A nanobody against a bacterial antibiotic biosynthesis monooxygenase

A site that mixes hydrocarbon with charge asks a binder to bury nonpolar surface while keeping polar groups paired or wet. The antibiotic biosynthesis monooxygenase from Gammaproteobacteria poses this problem: its strands offer leucine, isoleucine and valine, while nearby helices and loops add arginine, lysine and glutamate.

Target sequence: MLGIVAVLQAQAGKGDALAAEMNKIAAEVRKEEGNHAYNVHQSLDDKDVVMIYEQYTDQAALEAHRENMKGLGGGLKDLLAGRPDVKLFQLAQ

Starting nanobody: QVQLQESGGGLVQAGGSLRLSCAASGTIDNRYIMGWYRQAPGKEREFVATIISSGSTQYADSVKGRFTISRDNAKNTVYLQMNSLKPEDTAVYYCAVIHLASIILGGDDDYWGQGTQVTVSS

Folding the sequences together gives this model.
């Protein structure tokens, strides 16, 4: 089980729009057989900072997700101030 | 900028072995995954194996126990040792450097090699 923590910086004043767009994406991603979580969080200290928590069965599920995102992620560049900071985790058991 | 150079492909009989190499130019840190993908004629490109900077690996089910990915950080090079080759392994093999941001953005920041042909005859 792979875990993902992604921190996204919105362009100034676009945090609510970014969170809304990520929630639309979340609804589509949850349809993936290999997705187990896609949770959108907005920072309590800065509305323009959004955090996404994701879970995938394995690397093959993550690759299927990356392919799906090619069709979903096109509107994000106009909302983001920079490249997402993404960290990959293995479920510790 | 990252540039990738694959080598080690060729023709081999079933049951044989090959070792692919991929030399990367530029700096590859913990924001990237290195890996091997393959594409057979008329099929979509598929995941084969990945390795992160710490050495942790992932494999497609179809290659587990037969293929081993490894990394030489000093040479900035990733290897794919392919044992017990089958005709079904025949494909163009691509080295890739994948930015973790592609999990959010959909892969526009990935770097790909030109590919090396692996042909497994029966």
């Amino acid at each position: 089980m792979l875990g993902i923590v992604a921190v996204l910086q919105a362009q100034a004043g676009k945090g609510d729009a970014l969170a809304a767009e990520m929630n639309k994406i979340a609804a589509e991603v949850r349809k993936e057989e290999g997705n187990h979580a896609y949770n959108v969080h907005q920072s309590l200290d800065d509305k323009d900072v959004v955090m996404i928590y994701e879970q995938y069965t394995d690397q093959a599920a993550l690759e299927a997700h990356r392919e799906n995102m090619k069709g979903l992620g096109g509107g994000l560049k106009d909302l983001l101030a920079g490249r997402p900071d993404v960290k990959l985790f293995q479920l510790a058991q | 900028q990252v540039q990738l150079q694959e080598s080690g492909g060729g023709l081999v009989q079933a049951g044989g072995s090959l070792r692919l190499s991929c030399a990367a130019s530029g700096t590859i840190d913990n924001r990237y995954i290195m890996g091997w993908y393959r594409q057979a004629p008329g099929k979509e490109r598929e995941f084969v194996a990945t390795i992160i900077s710490s050495g942790s690996t992932q494999y497609a089910d179809s290659v587990k126990g037969r293929f081993t990915i490894s990394r030489d950080n000093a040479k900035n090079t990733v290897y794919l040792q392919m044992n017990s080759l089958k005709p079904e392994d025949t494909a163009v093999y691509y080295c890739a450097v994948i930015h973790l941001a592609s999990i959010i953005l959909g892969g526009d920041d990935d770097y790909w090699g030109q590919g090396t042909q692996v042909t497994v005859s029966s």

All structures and outcomes here are computed predictions, and none is a measurement. Residues are numbered sequentially along each chain, without an antibody scheme. Each round makes swaps in the binder and is compared with the parent, the best design so far, which only an improvement replaces.

With p.Leu105Met + p.Gly106Ile, in CDR3, predicted binding is reduced. Methionine keeps the leucine's contact with target Pro84 but trades Leu76 for Leu80, and isoleucine rests on target Lys70, which glycine only grazed. Neither swap can be blamed separately.

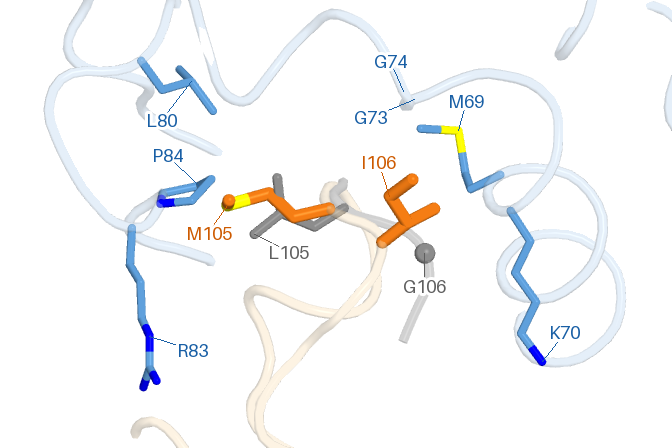
The swaps p.Leu105Met + p.Gly106Ile, with old side chains gray, new ones orange and target residues, including Lys70, Leu80 and Pro84, blue. Each close-up shows one of several predicted models, with close polar atoms joined by dashes; only those that persist from model to model count as bonds in the text.

The swap p.Gly106Asp is predicted to destabilize the complex greatly. Aspartate forms a salt bridge with target Lys77, but target Arg83 loses its bridge to binder Asp109 and has the like charge of binder Arg31 nearby. The loop may need glycine's small size or backbone freedom here.

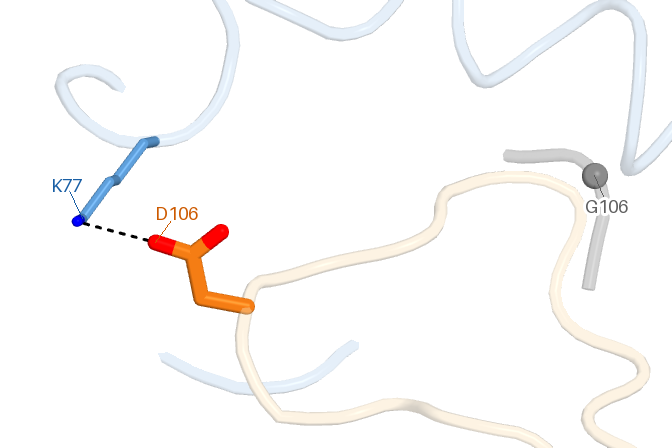
The swap p.Gly106Asp beside target Lys77, with the old binder overlaid on the new pose.

For p.Ala101Pro + p.Asp110Pro, the predicted effect is negative. Packing from position 101 onto target Arg83 fades, as does the salt bridge from 110 to target Arg66, and binder His99 also releases Arg83. New bridges from binder Asp29 and Arg31 to target Arg83 and Asp85 apparently do not compensate.

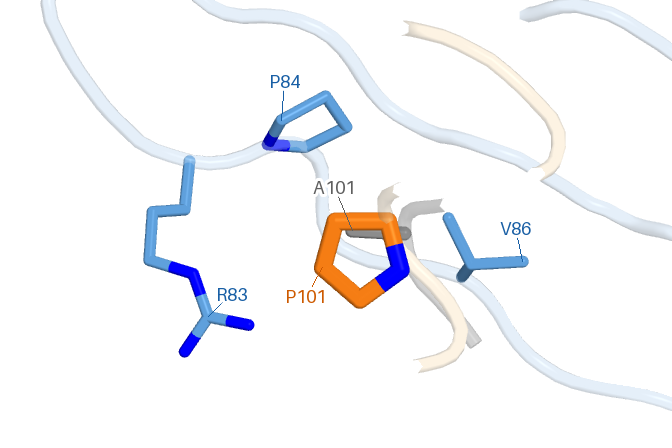
The swap p.Ala101Pro with target Arg83, Pro84 and Val86.

Under p.Gly106Asp + p.Asp109Ser, the modelled interface deteriorates sharply. The new aspartate only brushes target Lys77, and serine gives up the salt bridge to target Arg83. The binder shifts, losing hydrogen bonds from its His99 and Ser102 to target Arg83 and Arg66.

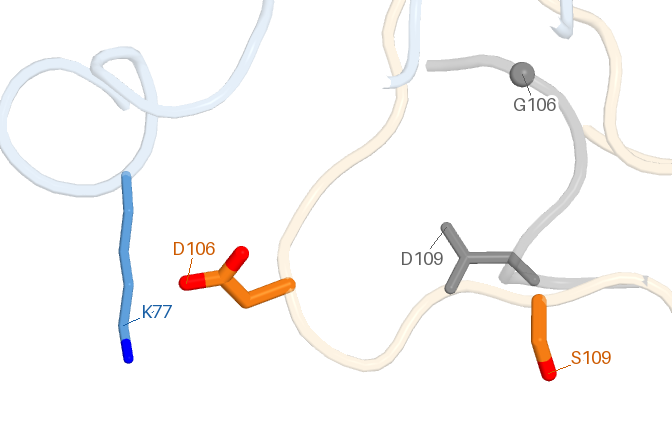
The swaps p.Gly106Asp + p.Asp109Ser with target Lys77, the old binder superimposed on the new pose.

With p.Leu100Lys + p.Ala101Ser, predicted binding is improved, and the pair enters the parent. Lysine, whose long stem is hydrocarbon, keeps the contact with target Val86 and adds Leu88. Serine hydrogen-bonds to target Arg83, which alanine could only lean on, although binder His99 loses its own bond there. Either swap or both may supply the gain.

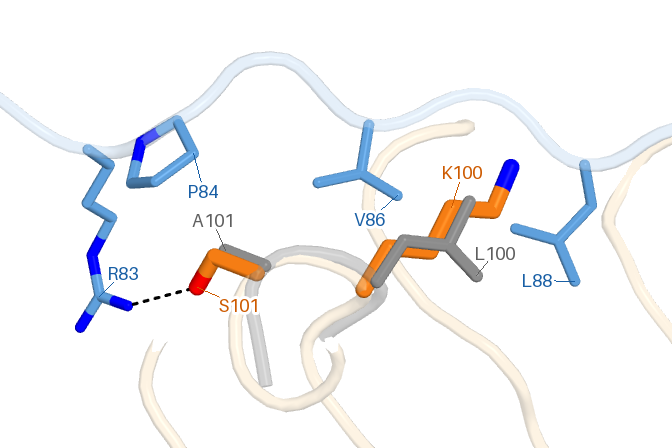
The swaps p.Leu100Lys + p.Ala101Ser with target Arg83, Pro84, Val86 and Leu88.

The predicted effect of p.Ile98Leu is strongly negative. Isoleucine, near the start of CDR3, lies against target Arg66; leucine leaves it and merely skims target Arg83 as the binder moves. Since the two are isomers, the position of the branch probably matters more than hydrophobicity.

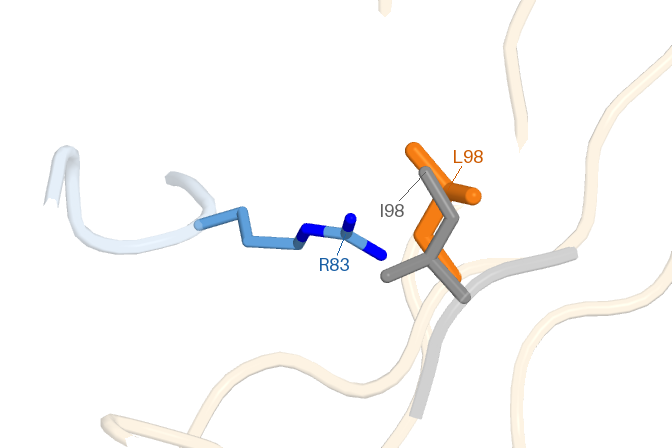
The swap p.Ile98Leu near target Arg83, with the old binder overlaid on the new pose.

In CDR2, p.Ile52Tyr is predicted to stabilize the complex and is kept. Isoleucine has no lasting partner, whereas tyrosine hydrogen-bonds to target Gln59 and meets target Leu88. Binder Thr50 also settles against Gln59. A ring tipped with a hydroxyl seems well suited to this border between polar helix and nonpolar strand.

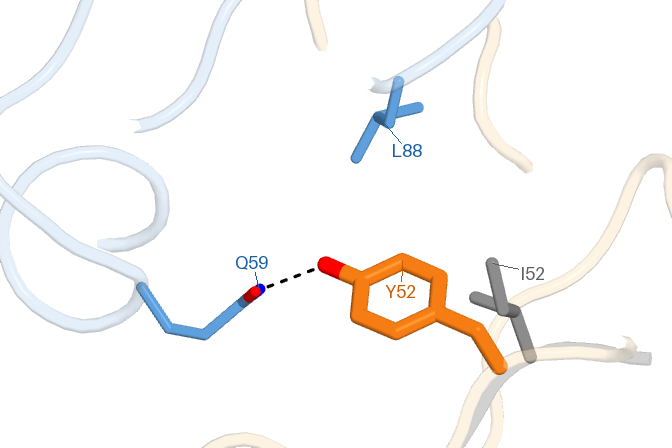
The swap p.Ile52Tyr with target Gln59 and Leu88.

After p.Asn30Ser + p.Gln58Tyr, predicted binding is essentially unchanged, so the parent stays. Position 30, in CDR1, has no stable contact either way. In CDR2, tyrosine retains target Gln59, reaches Leu2 and hydrogen-bonds to Gln90, yet the wider contact brings no evident benefit.

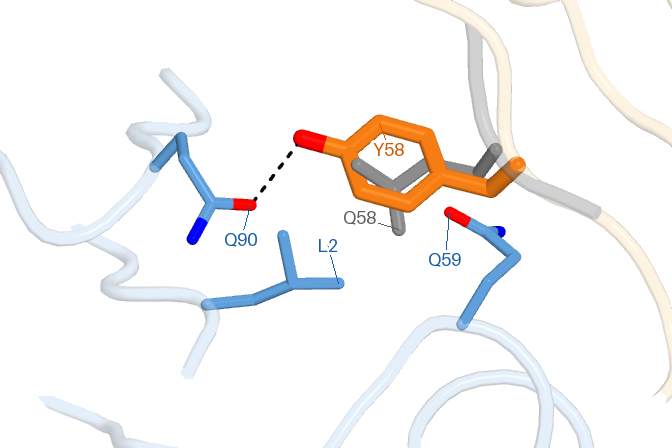
The swap p.Gln58Tyr with target Leu2, Gln59 and Gln90.

The round with p.Leu105Phe + p.Gly106Phe reduces predicted binding. The ring at 105 keeps target Leu76 and Pro84 and adds Lys77 and Leu80, while that at 106 meets target Lys70. Binder Ile103, however, loses target Val86, suggesting that the added bulk disturbs the seating of the loop.

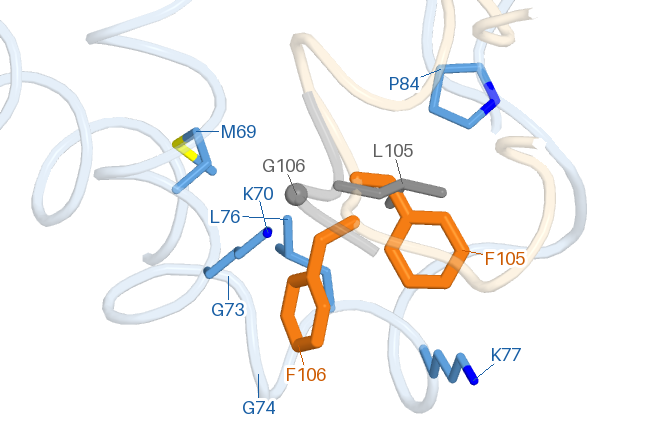
The swaps p.Leu105Phe + p.Gly106Phe among target Lys70, Leu76, Lys77 and Pro84.

The charge reversal p.Lys100Glu has a negative predicted effect. Glutamate still lies on target Val86 and Leu88, but binder Ser101 loses its hydrogen bond to target Arg83, and binder Ile103 leaves Val86. Binder Arg31 pairs with target Asp85 while nearing the like-charged Lys87. The cost therefore appears to be indirect.

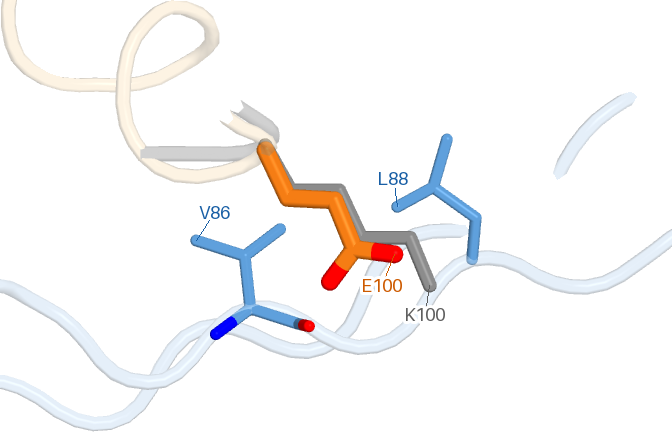
The swap p.Lys100Glu with target Val86 and Leu88.

With p.Met34Pro + p.Gln58His, the modelled interface improves, giving a new parent. Position 34, in CDR1, makes no lasting contact before or after, and histidine touches target Gln59 as glutamine did. The gains lie nearby, with binder Ile33 against target Leu88 and binder Tyr52 against Gln59. Proline may help position its neighbor, but the swaps are not tested apart.

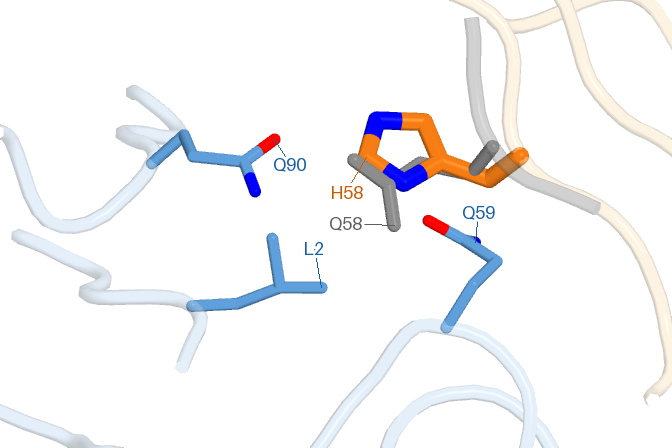
The swap p.Gln58His with target Leu2, Gln59 and Gln90.

In CDR3, p.Ile104Trp is predicted to destabilize the complex. Tryptophan keeps target Ala6 and Pro84 and adds Leu76 and Val86. Meanwhile binder Ile103 leaves target Ile4 and Leu62, and binder Ser102 loses its hydrogen bond to target Arg66. The indole seems to fit at its neighbors' expense.

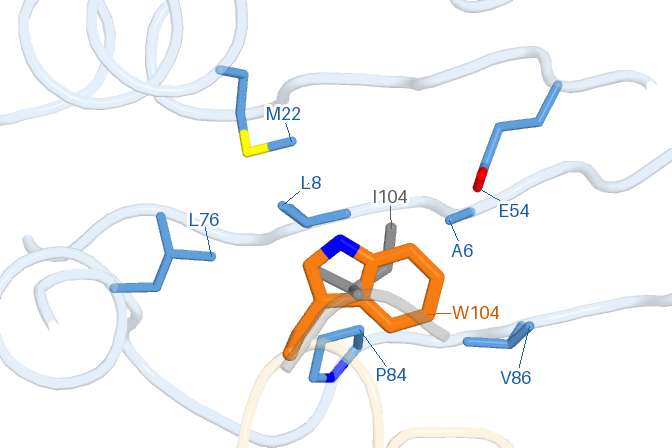
The swap p.Ile104Trp among target Ala6, Leu76, Pro84 and Val86.

For p.Ile98Tyr + p.Ile103His, predicted binding is reduced. Tyrosine stays on target Arg66 and adds hydrogen bonds to Gln59 and Glu63, while histidine gives up isoleucine's contacts with target Arg66 and Val86. A polar ring may suit the largely aliphatic surroundings of 103 poorly, though either swap could be responsible.

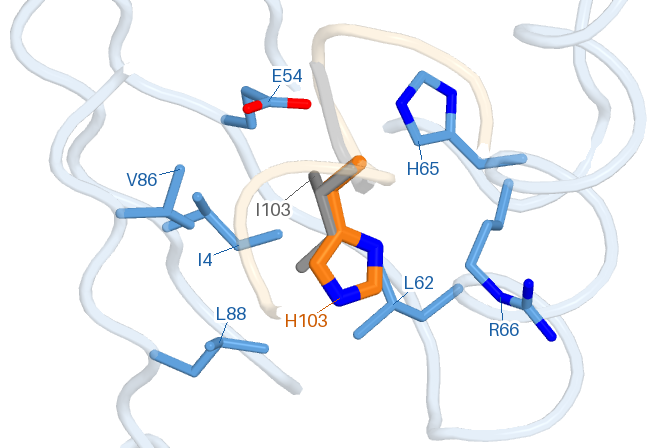
The swap p.Ile103His among target Ile4, Leu62, His65, Arg66, Val86 and Leu88.

The swap p.Ile104Tyr leaves predicted binding about the same and is not kept. Beyond Ala6 and Pro84, the ring reaches the target's Leu8, Met22, Ile52, Leu76 and Val86, and the residue hydrogen-bonds to target Glu54. Binder Ser102 again releases target Arg66, and binder Ile103 loses target Leu62 and its backbone bond to His65. Gains and losses plausibly cancel, helped by a polar contact that tryptophan does not make.

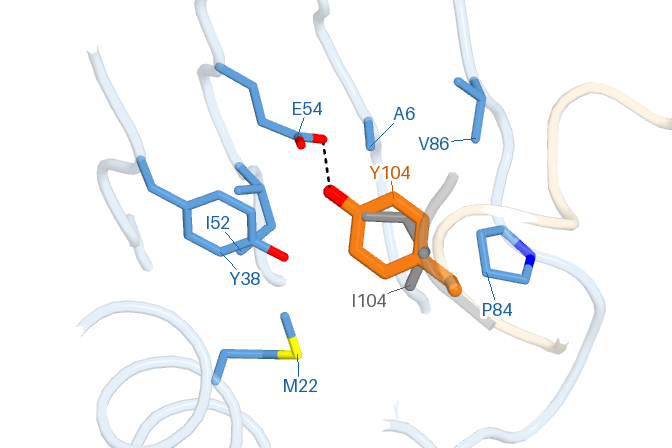
The swap p.Ile104Tyr among target Ala6, Met22, Ile52, Glu54 and Pro84.

The predicted effect of p.Ile98Val + p.Asp110Glu is roughly neutral, and the parent stands. Valine, branched at the same carbon as isoleucine, preserves the contact with target Arg66. Glutamate forfeits the salt bridge to that arginine and only grazes target Lys70, so the bridge seems dispensable in this combination.

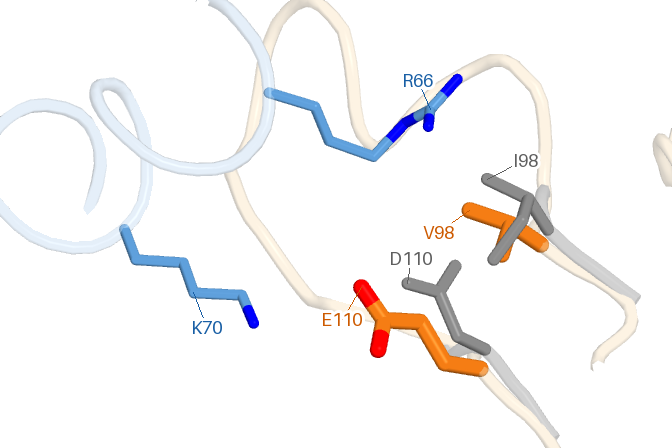
The swaps p.Ile98Val + p.Asp110Glu with target Arg66 and Lys70.

With p.Ile33Val + p.Ile98Trp, the modelled interface deteriorates severely. Valine loses target Leu88, and tryptophan abandons target Arg66 for Leu80, Gly82, Arg83 and Pro84. The binder is displaced, and its Ser101 no longer bonds to Arg83. The resemblance to the leucine swap points to position 98, without isolating it.

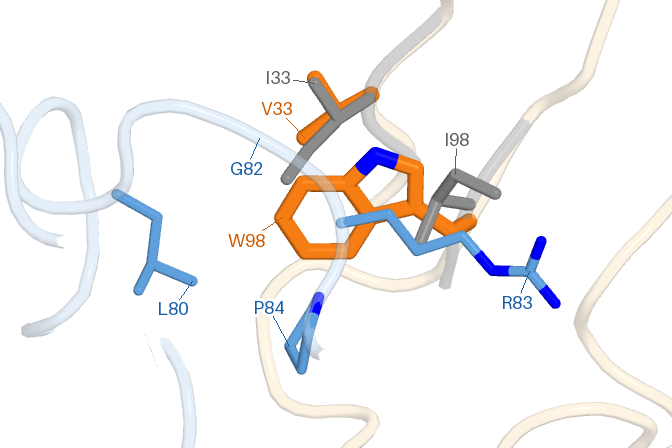
The swaps p.Ile33Val + p.Ile98Trp with target Leu80, Gly82, Arg83 and Pro84, the old binder overlaid on the new pose.

The best design carries p.Met34Pro + p.Ile52Tyr + p.Gln58His + p.Leu100Lys + p.Ala101Ser. Its predicted binding is greatly improved over the start, and its interface is modelled with confidence.

Final nanobody: QVQLQESGGGLVQAGGSLRLSCAASGTIDNRYIPGWYRQAPGKEREFVATIYSSGSTHYADSVKGRFTISRDNAKNTVYLQMNSLKPEDTAVYYCAVIHKSSIILGGDDDYWGQGTQVTVSS

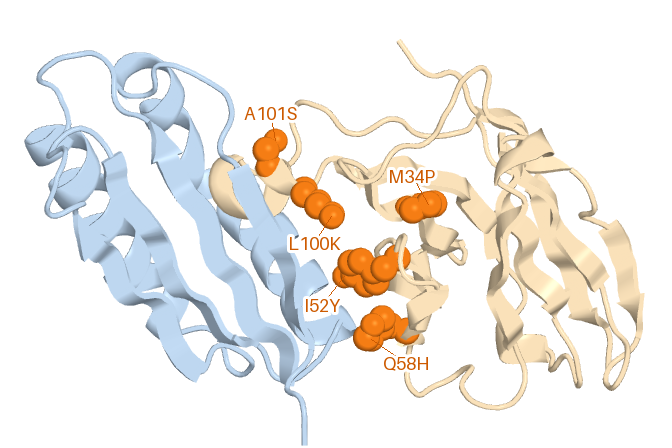
The whole final complex, with the target pale blue, the binder pale orange and side chains that differ from the start as orange spheres.

The predictions favor a binder with an aliphatic core in CDR3: Ile103 on target Ile4, Leu62, Val86 and Leu88, Ile104 on target Ala6 and Pro84, and Leu105 on target Leu76 and Pro84. Position 98 appears to need a beta-branched side chain against target Arg66, and at 100 lysine is preferred to glutamate. Small polar and acidic residues answer the surrounding charges, with binder Ser101 and Asp109 engaging target Arg83, binder Ser102 and Asp110 engaging target Arg66, and binder Asp108 pairing with target Lys77.

Outside CDR3, they favor binder Tyr52 spanning target Gln59 and Leu88, and binder Pro34 and His58 taken together, while framework Tyr37 and Phe47 cover target Glu63. They disfavor leucine at 98, tryptophan at 104 and aspartate in place of Gly106, as well as the tested combinations with bulk at 106, rings at 98 or prolines in CDR3. Extra contact at one position tends to bring no predicted gain when it unseats the rest of that loop.